Mutations in a helical minibinder against a Methylobacterium DUF4145 protein

A binder for this site on the DUF4145 domain-containing protein from Methylobacterium must cover a helical surface where arginines and lysines lie among acidic and nonpolar side chains. Burying a charge costs hydration, so each one covered needs a suitable partner. All structures and effects described here come from structure prediction, and none rests on a binding measurement.

Target sequence: MIATWPDPPKPRVPDHLPPGTERALQQAERAFYRKDTDAAGMMYRRALETALKAKFPNVTGTLYARIKALVDSHDLPPAIGEWAHEVRIIGNDAAHEDDSLSERDMTAMREFTDAVLRYAVTLPAEIELRRLNTGSPP

Starting binder, 85 residues: NKYEDQREELLDEQDAKQEELGDKKEDEGLSAEEALELYKELRKEMRKEMSEFMDELEEDAKGDSPESAQARAMLRMMRRRDRRQ

Predicted structure:
């Protein structure tokens, strides 16, 4: 009974994501391609939420408070913080009483989520792996 | 601007509800389908709350008070976002 979902092609997601973030982002991608825009938006937001909590566990509060604190502490540049807020806000937008986000908004949300995750998680992990693989001190 | 504070508080409350639901999903072992149904209902509630805030701004913006000027400024910012959509 649970197998009502078709088995889609494996979505491309950024490397080195925490497992919960990877699952949420893959669910968002599947919902995006199925045009279930509300489900996709919620899962992109969940992916962002879980990633920031895992990467910055000492920062507390809601998603808004976490993004603000990370920009204030210079752990995120202001531009990346703005994109993270766009992911948060697009999901809360009251522009459509019909319960769906536009495809333009969903594309933006997808692109902003990808950018924030690559900056905050994937790139730092790749840099660290590169340092370990070279074995040399800087 | 008191309307910036009000909007921030509303968004904060909505953020907290969404996080609580995601945590409930993990804690209670809800299926993805069960959780998404609850998220959809929460999103409808959040849209209604934001729409009610917008209606308050539009009413308050009609006056000549400093609060009315703040409401107009907030509406200008929020309508910029709506225009993109």
């Amino acid at each position: 009974m649970i197998a009502t979902w078709p088995d889609p092609p494996k979505p491309r997601v950024p490397d080195h994501l925490p497992p919960g973030t990877e699952r949420a982002l893959q669910q968002a991608e599947r919902a995006f391609y199925r045009k279930d825009t509300d489900a996709a938006g919620m899962m992109y937001r969940r992916a962002l939420e879980t990633a920031l909590k895992a990467k910055f566990p000492n920062v507390t509060g809601t998603l808004y408070a976490r993004i603000k604190a990370l920009v204030d502490s210079h752990d995120l540049p202001p531009a990346i913080g703005e994109w993270a807020h766009e992911v948060r806000i697009i999901g809360n937008d009251a522009a459509h009483e019909d319960d769906s986000l536009s495809e333009r908004d969903m594309t933006a949300m997808r692109e902003f989520t990808d950018a924030v995750l690559r900056y905050a998680v994937t790139l730092p992990a790749e840099i660290e792996l590169r340092r370990l693989n070279t074995g040399s001190p800087p | 601007n008191k309307y910036e504070d009000q909007r921030e508080e509303l968004l904060d409350e909505q953020d907290a509800k969404q996080e609580e639901l995601g945590d409930k999903k993990e804690d209670e072992g809800l299926s993805a389908e069960e959780a998404l149904e609850l998220y959809k209902e929460l999103r409808k509630e959040m849209r209604k709350e934001m729409s009610e805030f917008m209606d308050e701004l539009e009413e308050d913006a009609k006056g000549d008070s400093p609060e009315s000027a703040q409401a107009r400024a907030m509406l200008r910012m929020m309508r910029r976002r709506d225009r993109r959509q």

In the starting model, the binder's first helix sets D15 against target R45 and R88, and E19, D23 and E26 against target R46 and K53. Its second helix touches target A39 and M42, and its terminal loop lies near target D93. Each design is compared with the working design, the best so far, which is initially this sequence.

E8D is neutral in the prediction and is not kept. Binder E8, in the first helix, hydrogen-bonds to target Y64, whereas the shorter aspartate finds no stable partner. That bond appears dispensable.

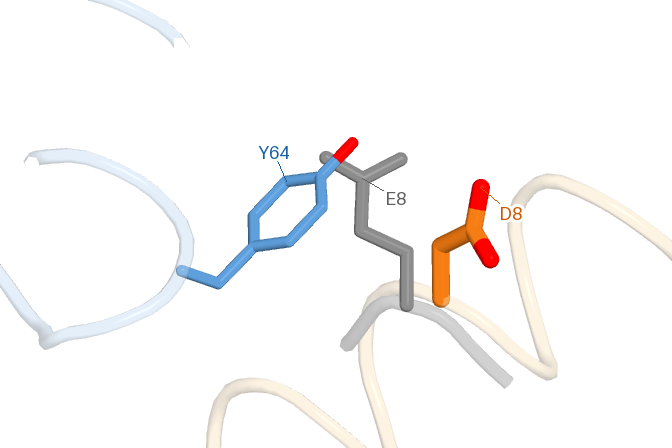
E8D beside target Y64, with the old side chain in gray, the new one in orange and target residues in blue. These views use one predicted model apiece and draw its polar contacts as dashes; a bond that most other predictions lack is treated as absent in the text.

K44Q is predicted to be tolerated, without advantage, and is set aside. Neither side chain at this second-helix position keeps hold of the target, which may explain why removing the charge matters little.

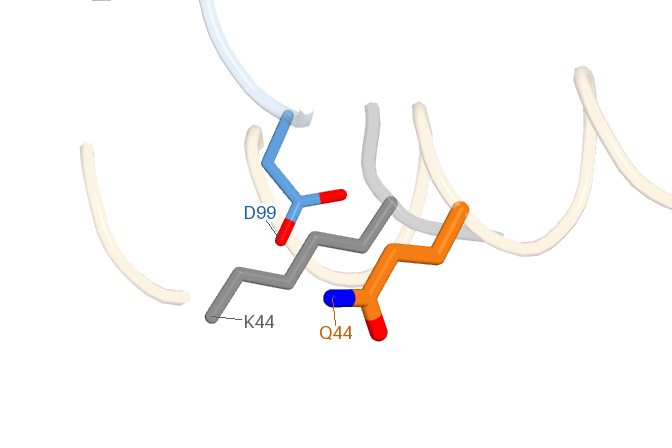
K44Q with target D99.

E33L leaves the prediction essentially unchanged and is not adopted. Glutamate and leucine alike lack a lasting contact from this position in the second helix, and a new salt bridge elsewhere, from binder R7 to target D93, brings no net benefit.

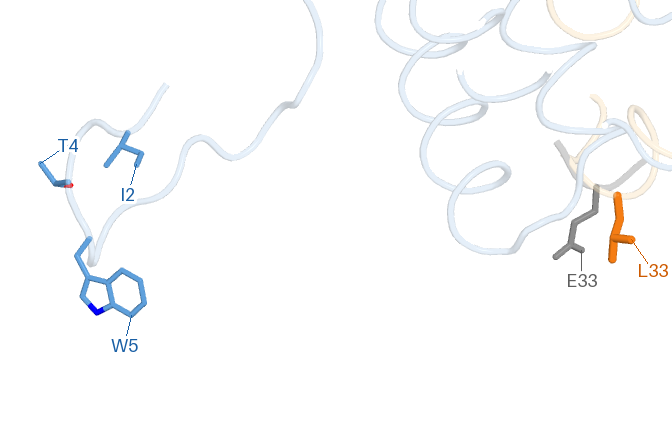
E33L with target I2, T4 and W5.

Q85N comes out about level, so the starting sequence remains the working design. The binder's terminal glutamine hydrogen-bonds to and rests against target D105, while asparagine only grazes target H96. The tip of the loop seems to contribute little.

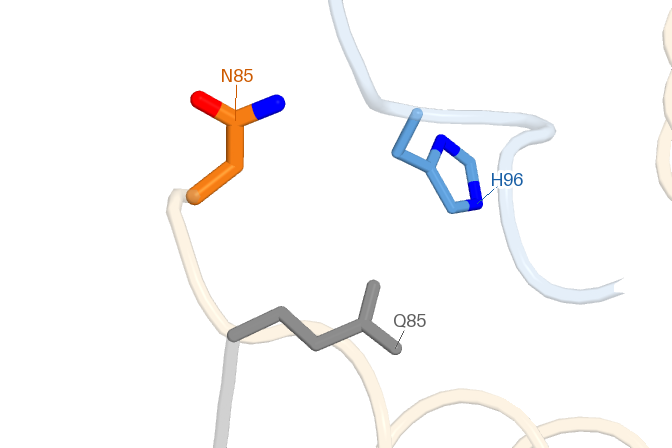
Q85N near target H96, with the old binder superimposed on the new pose.

E26M gives a predicted gain and is carried forward. It gives up a salt bridge between the first helix and target R46, which methionine only brushes. Farther along the helix, however, binder E8 and D12 form salt bridges with target R88, and binder L11 packs against that arginine. Removing the acid may let the helix settle more favorably as a whole.

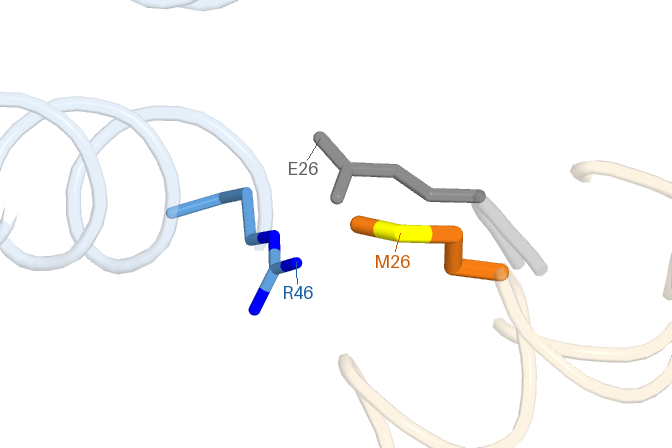
E26M beside target R46.

M26T/D82P is favored by the calculation and becomes the working design. The threonine hydroxyl hydrogen-bonds to target R46, restoring a polar contact without a charge. In the binder's loop, proline has no steady partner but removes an aspartate that lay close to the likewise negative target D93. Either change could help, and their contributions cannot be separated.

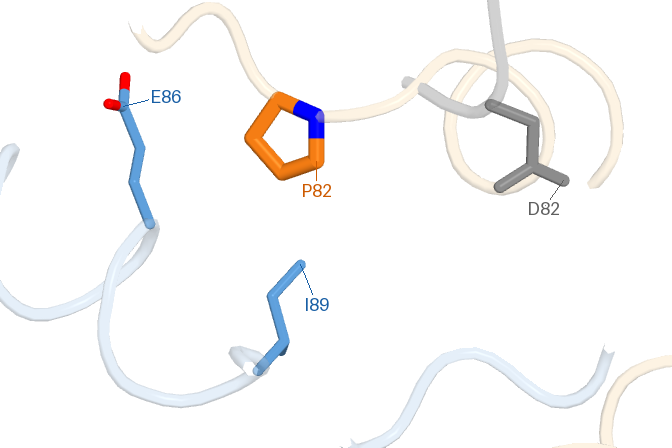
D82P near target E86 and I89, with the old binder superimposed on the new pose.

R47K comes out behind in the prediction and is dropped. From the second helix, binder R47 hydrogen-bonds to the backbone of target G91 and H96 and packs against both and N92. Lysine shifts to the backbone of target H96 and E97, packing on the latter. Since the charge is conserved, the broad guanidinium group, with its several hydrogen-bond donors, probably fits this stretch better.

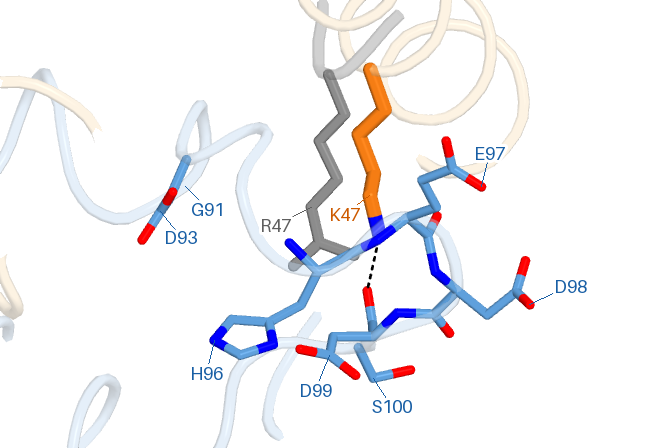
R47K among target G91, D93 and H96 through S100.

R81L produces a large predicted loss and is rejected. In the working design, this loop arginine has no persistent target contact, and leucine makes none either. Binder L11 and D12 lose their hold on target R88, but the local contacts do not explain why.

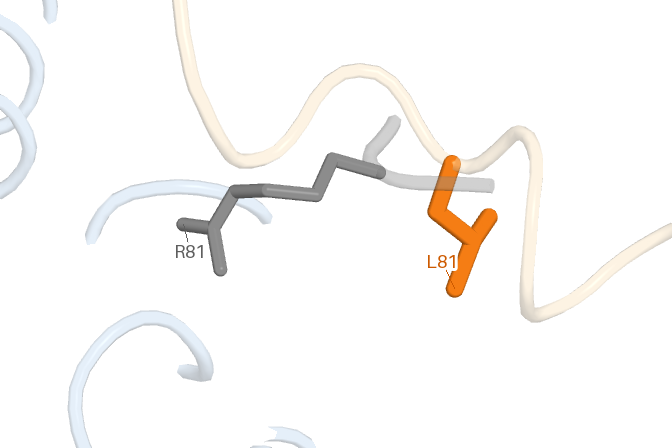
R81L, with the old binder superimposed on the new pose and no target residue close enough to be drawn.

T26E is disfavored by the calculation, and threonine stays. A salt bridge to target R46 replaces the hydrogen bond, but the pose shifts, and binder L11 and D12 disengage from target R88. This mirrors E26M, suggesting that glutamate here pairs with one arginine at the expense of contacts with another.

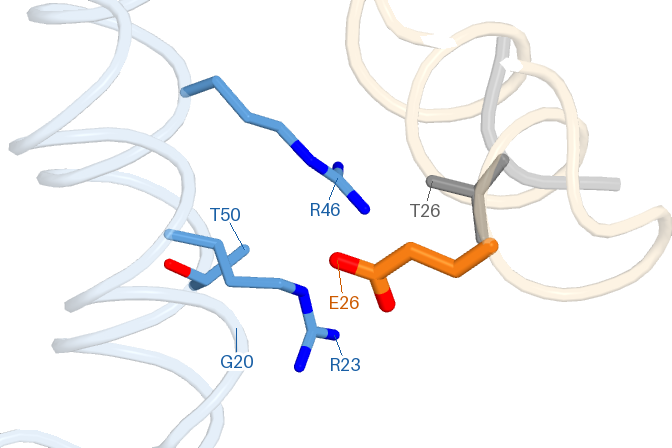
T26E with target G20, R23, R46 and T50.

A16N is predicted to be severely damaging and is discarded. Binder A16, in the first helix, only just reaches target T62, and with asparagine the complex cannot be modelled with confidence. Crowding or asparagine's lower helix propensity could be responsible.

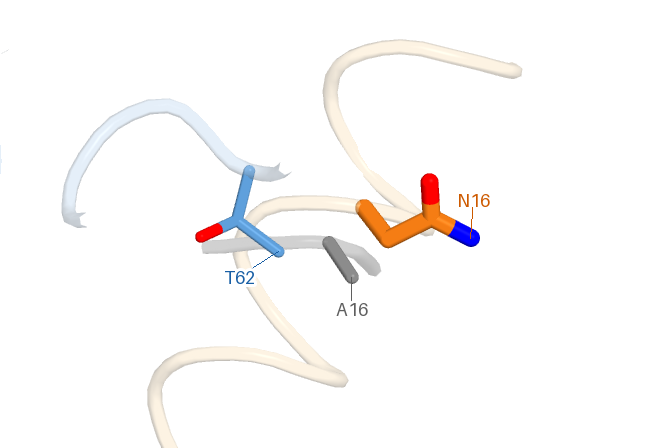
A16N beside target T62.

For D15W the predicted effect is strongly negative, and aspartate is retained. Binder D15 forms salt bridges with target R45 and R88, makes a backbone hydrogen bond to R45, and packs against target T62 and Y64. The variant has no reliable pose, plausibly because a bulky, neutral indole cannot balance the arginines.

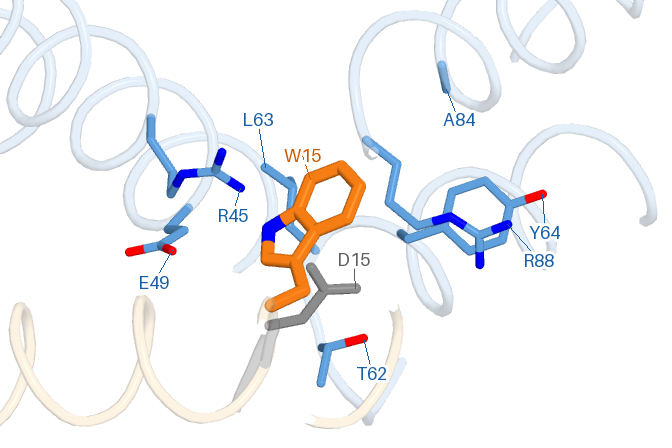
D15W among target R45, E49, T62, L63, Y64, A84 and R88.

R81Q makes no appreciable difference to the prediction and is not kept. Glutamine, like arginine, forms no steady contact, although binder E19 gains a salt bridge to target R66. Taken with R81L, this suggests that the loop position needs polarity more than positive charge.

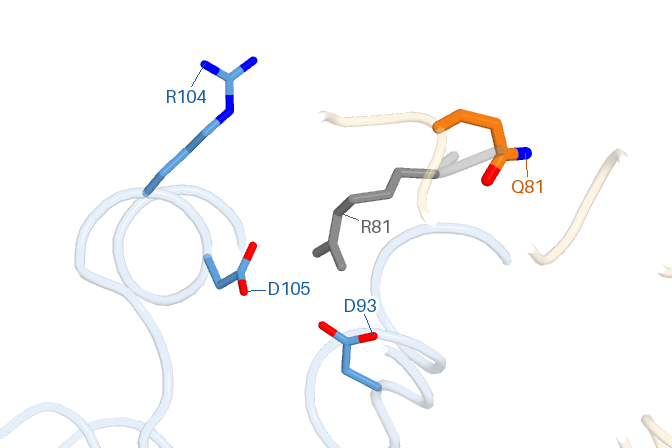
R81Q with target D93, R104 and D105.

Q14E falls far behind in the prediction and is rejected. Binder Q14, in the first helix, hydrogen-bonds to target N92, and the glutamate variant yields no trustworthy pose. The side chains are similar in size, so the likely causes are the loss of the amide donor or a new negative charge near target D93.

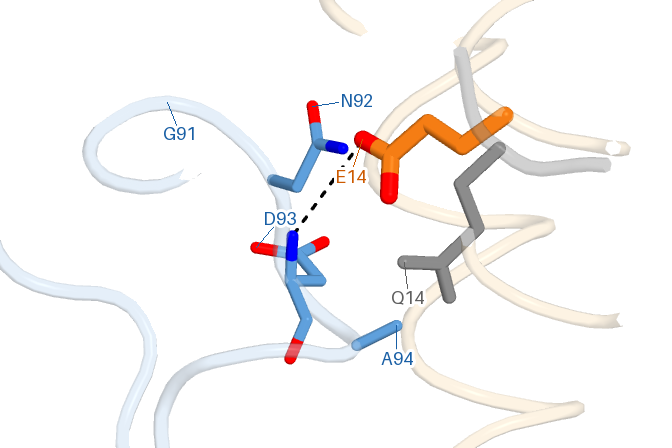
Q14E with target G91, N92, D93 and A94.

D15Y is heavily disfavored by the calculation and is not adopted. It removes the aspartate that bridges target R45 and R88, and the binder can no longer be placed confidently. Both aromatic replacements point to a preference for a compact acid, though neither distinguishes added bulk from lost charge.

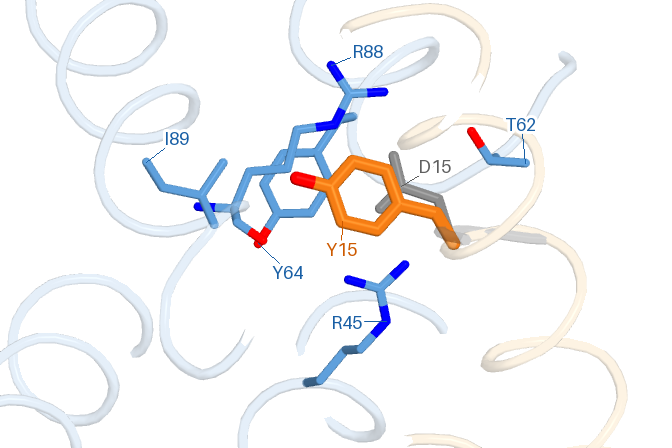
D15Y superimposed on the earlier design's pose, with target R45, T62, Y64, R88 and I89.

L11Q/Q18W brings a large predicted loss, and neither mutation is kept. In the first helix, binder L11 packs against target R88 and I89, and binder Q18 against target R45. The double mutant has no dependable pose. Lost nonpolar packing at position 11, crowding at position 18, or both could account for this.

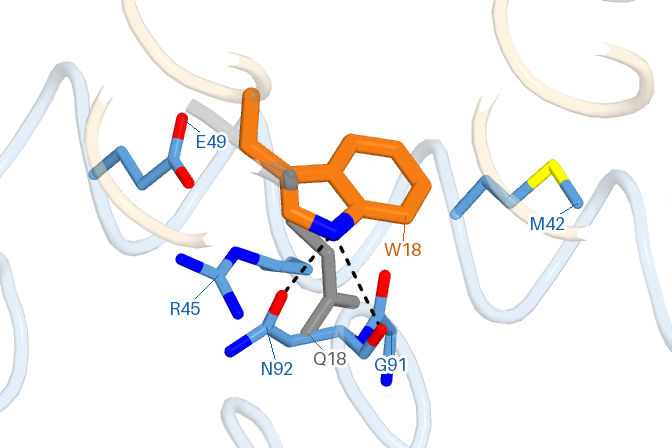
Q18W among target M42, R45, E49, G91 and N92.

The predicted effect of A16T is negative, so alanine remains. Threonine, like alanine, makes only glancing contact with target T62, while binder L11 and D12 lose their contacts with target R88. Threonine and asparagine are both larger and poorer helix formers than alanine, so either property may underlie the losses at this position.

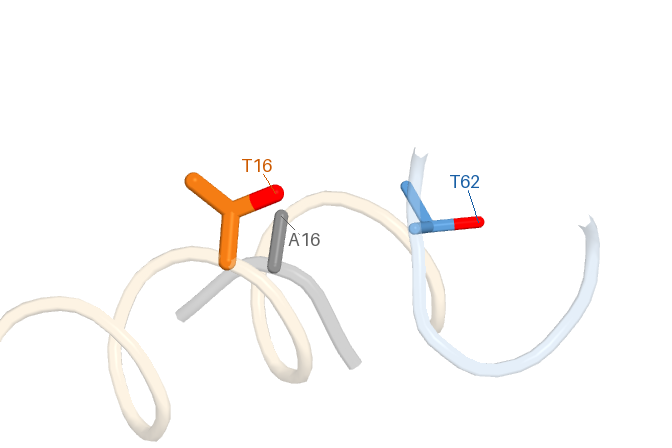
A16T beside target T62.

M46L is predicted to be highly damaging and is dropped. Binder M46, in the second helix, makes only marginal contact with target N92, yet the leucine variant gives no confident placement. So slight a contact does not explain the result, although branched leucine might disturb packing within the binder.

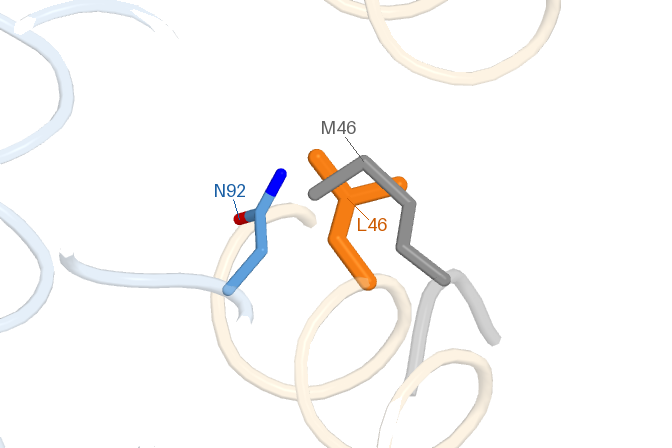
M46L near target N92.

K25W is strongly favored by the calculation and becomes the working design. The lysine in the first helix scarcely reaches target Q27, whereas tryptophan packs against target A24, M43 and R46. Binder T26 now also packs on that arginine, and binder D27 forms a salt bridge with it. The broad indole probably covers nonpolar surface that lysine leaves exposed, while removing a positive charge near the arginine.

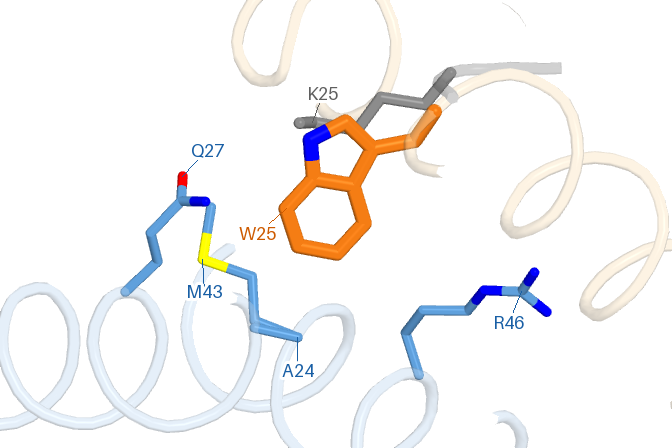
K25W among target A24, Q27, M43 and R46.

The best design overall is K25W/E26T/D82P, which comes out far ahead of the starting binder and has a confidently predicted interface.

Final sequence: NKYEDQREELLDEQDAKQEELGDKWTDEGLSAEEALELYKELRKEMRKEMSEFMDELEEDAKGDSPESAQARAMLRMMRRRPRRQ

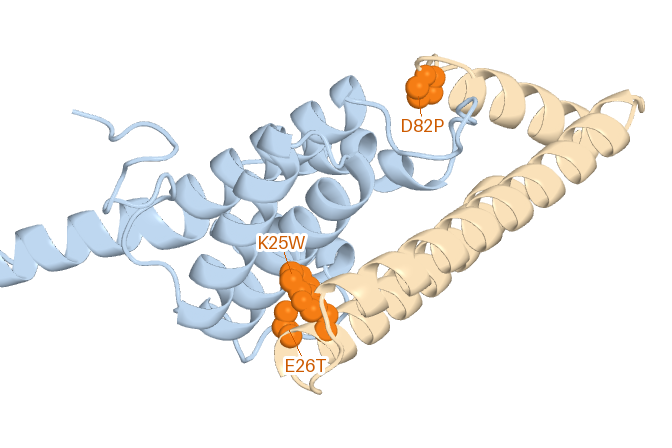
The final complex, with the target in pale blue, the binder in pale orange and side chains that differ from the start as orange spheres.

Against this target, the predictions favor a helix that combines well-placed acids with nonpolar packing. Binder D15 pairs with target R45 and R88, supported at R88 by binder E8, D12 and the nonpolar L11. Binder E19 and D23 meet target K53, and binder D23 and D27 meet target R46. Beside these salt bridges, the calculation prefers a large aromatic at binder position 25, over target A24 and M43, and an uncharged residue such as threonine at position 26. It also prefers a neutral amide at position 14, facing target N92, and a small alanine at position 16.

On the second helix, binder A35, L36 and Y39 cover the patch formed by target D38, A39 and M42, although these binder positions are untested. Arginine is favored over lysine at binder position 47, where it reaches the target backbone, and methionine over leucine at position 46. In the loop, a polar residue is preferred at position 81, while proline at 82 is supported only together with T26. The predictions argue against aromatics at binder position 15, glutamate at 14 or 26, asparagine or threonine at 16, and the L11Q/Q18W pair. An extra salt bridge is not in itself a predicted gain if the helix loses its seating elsewhere.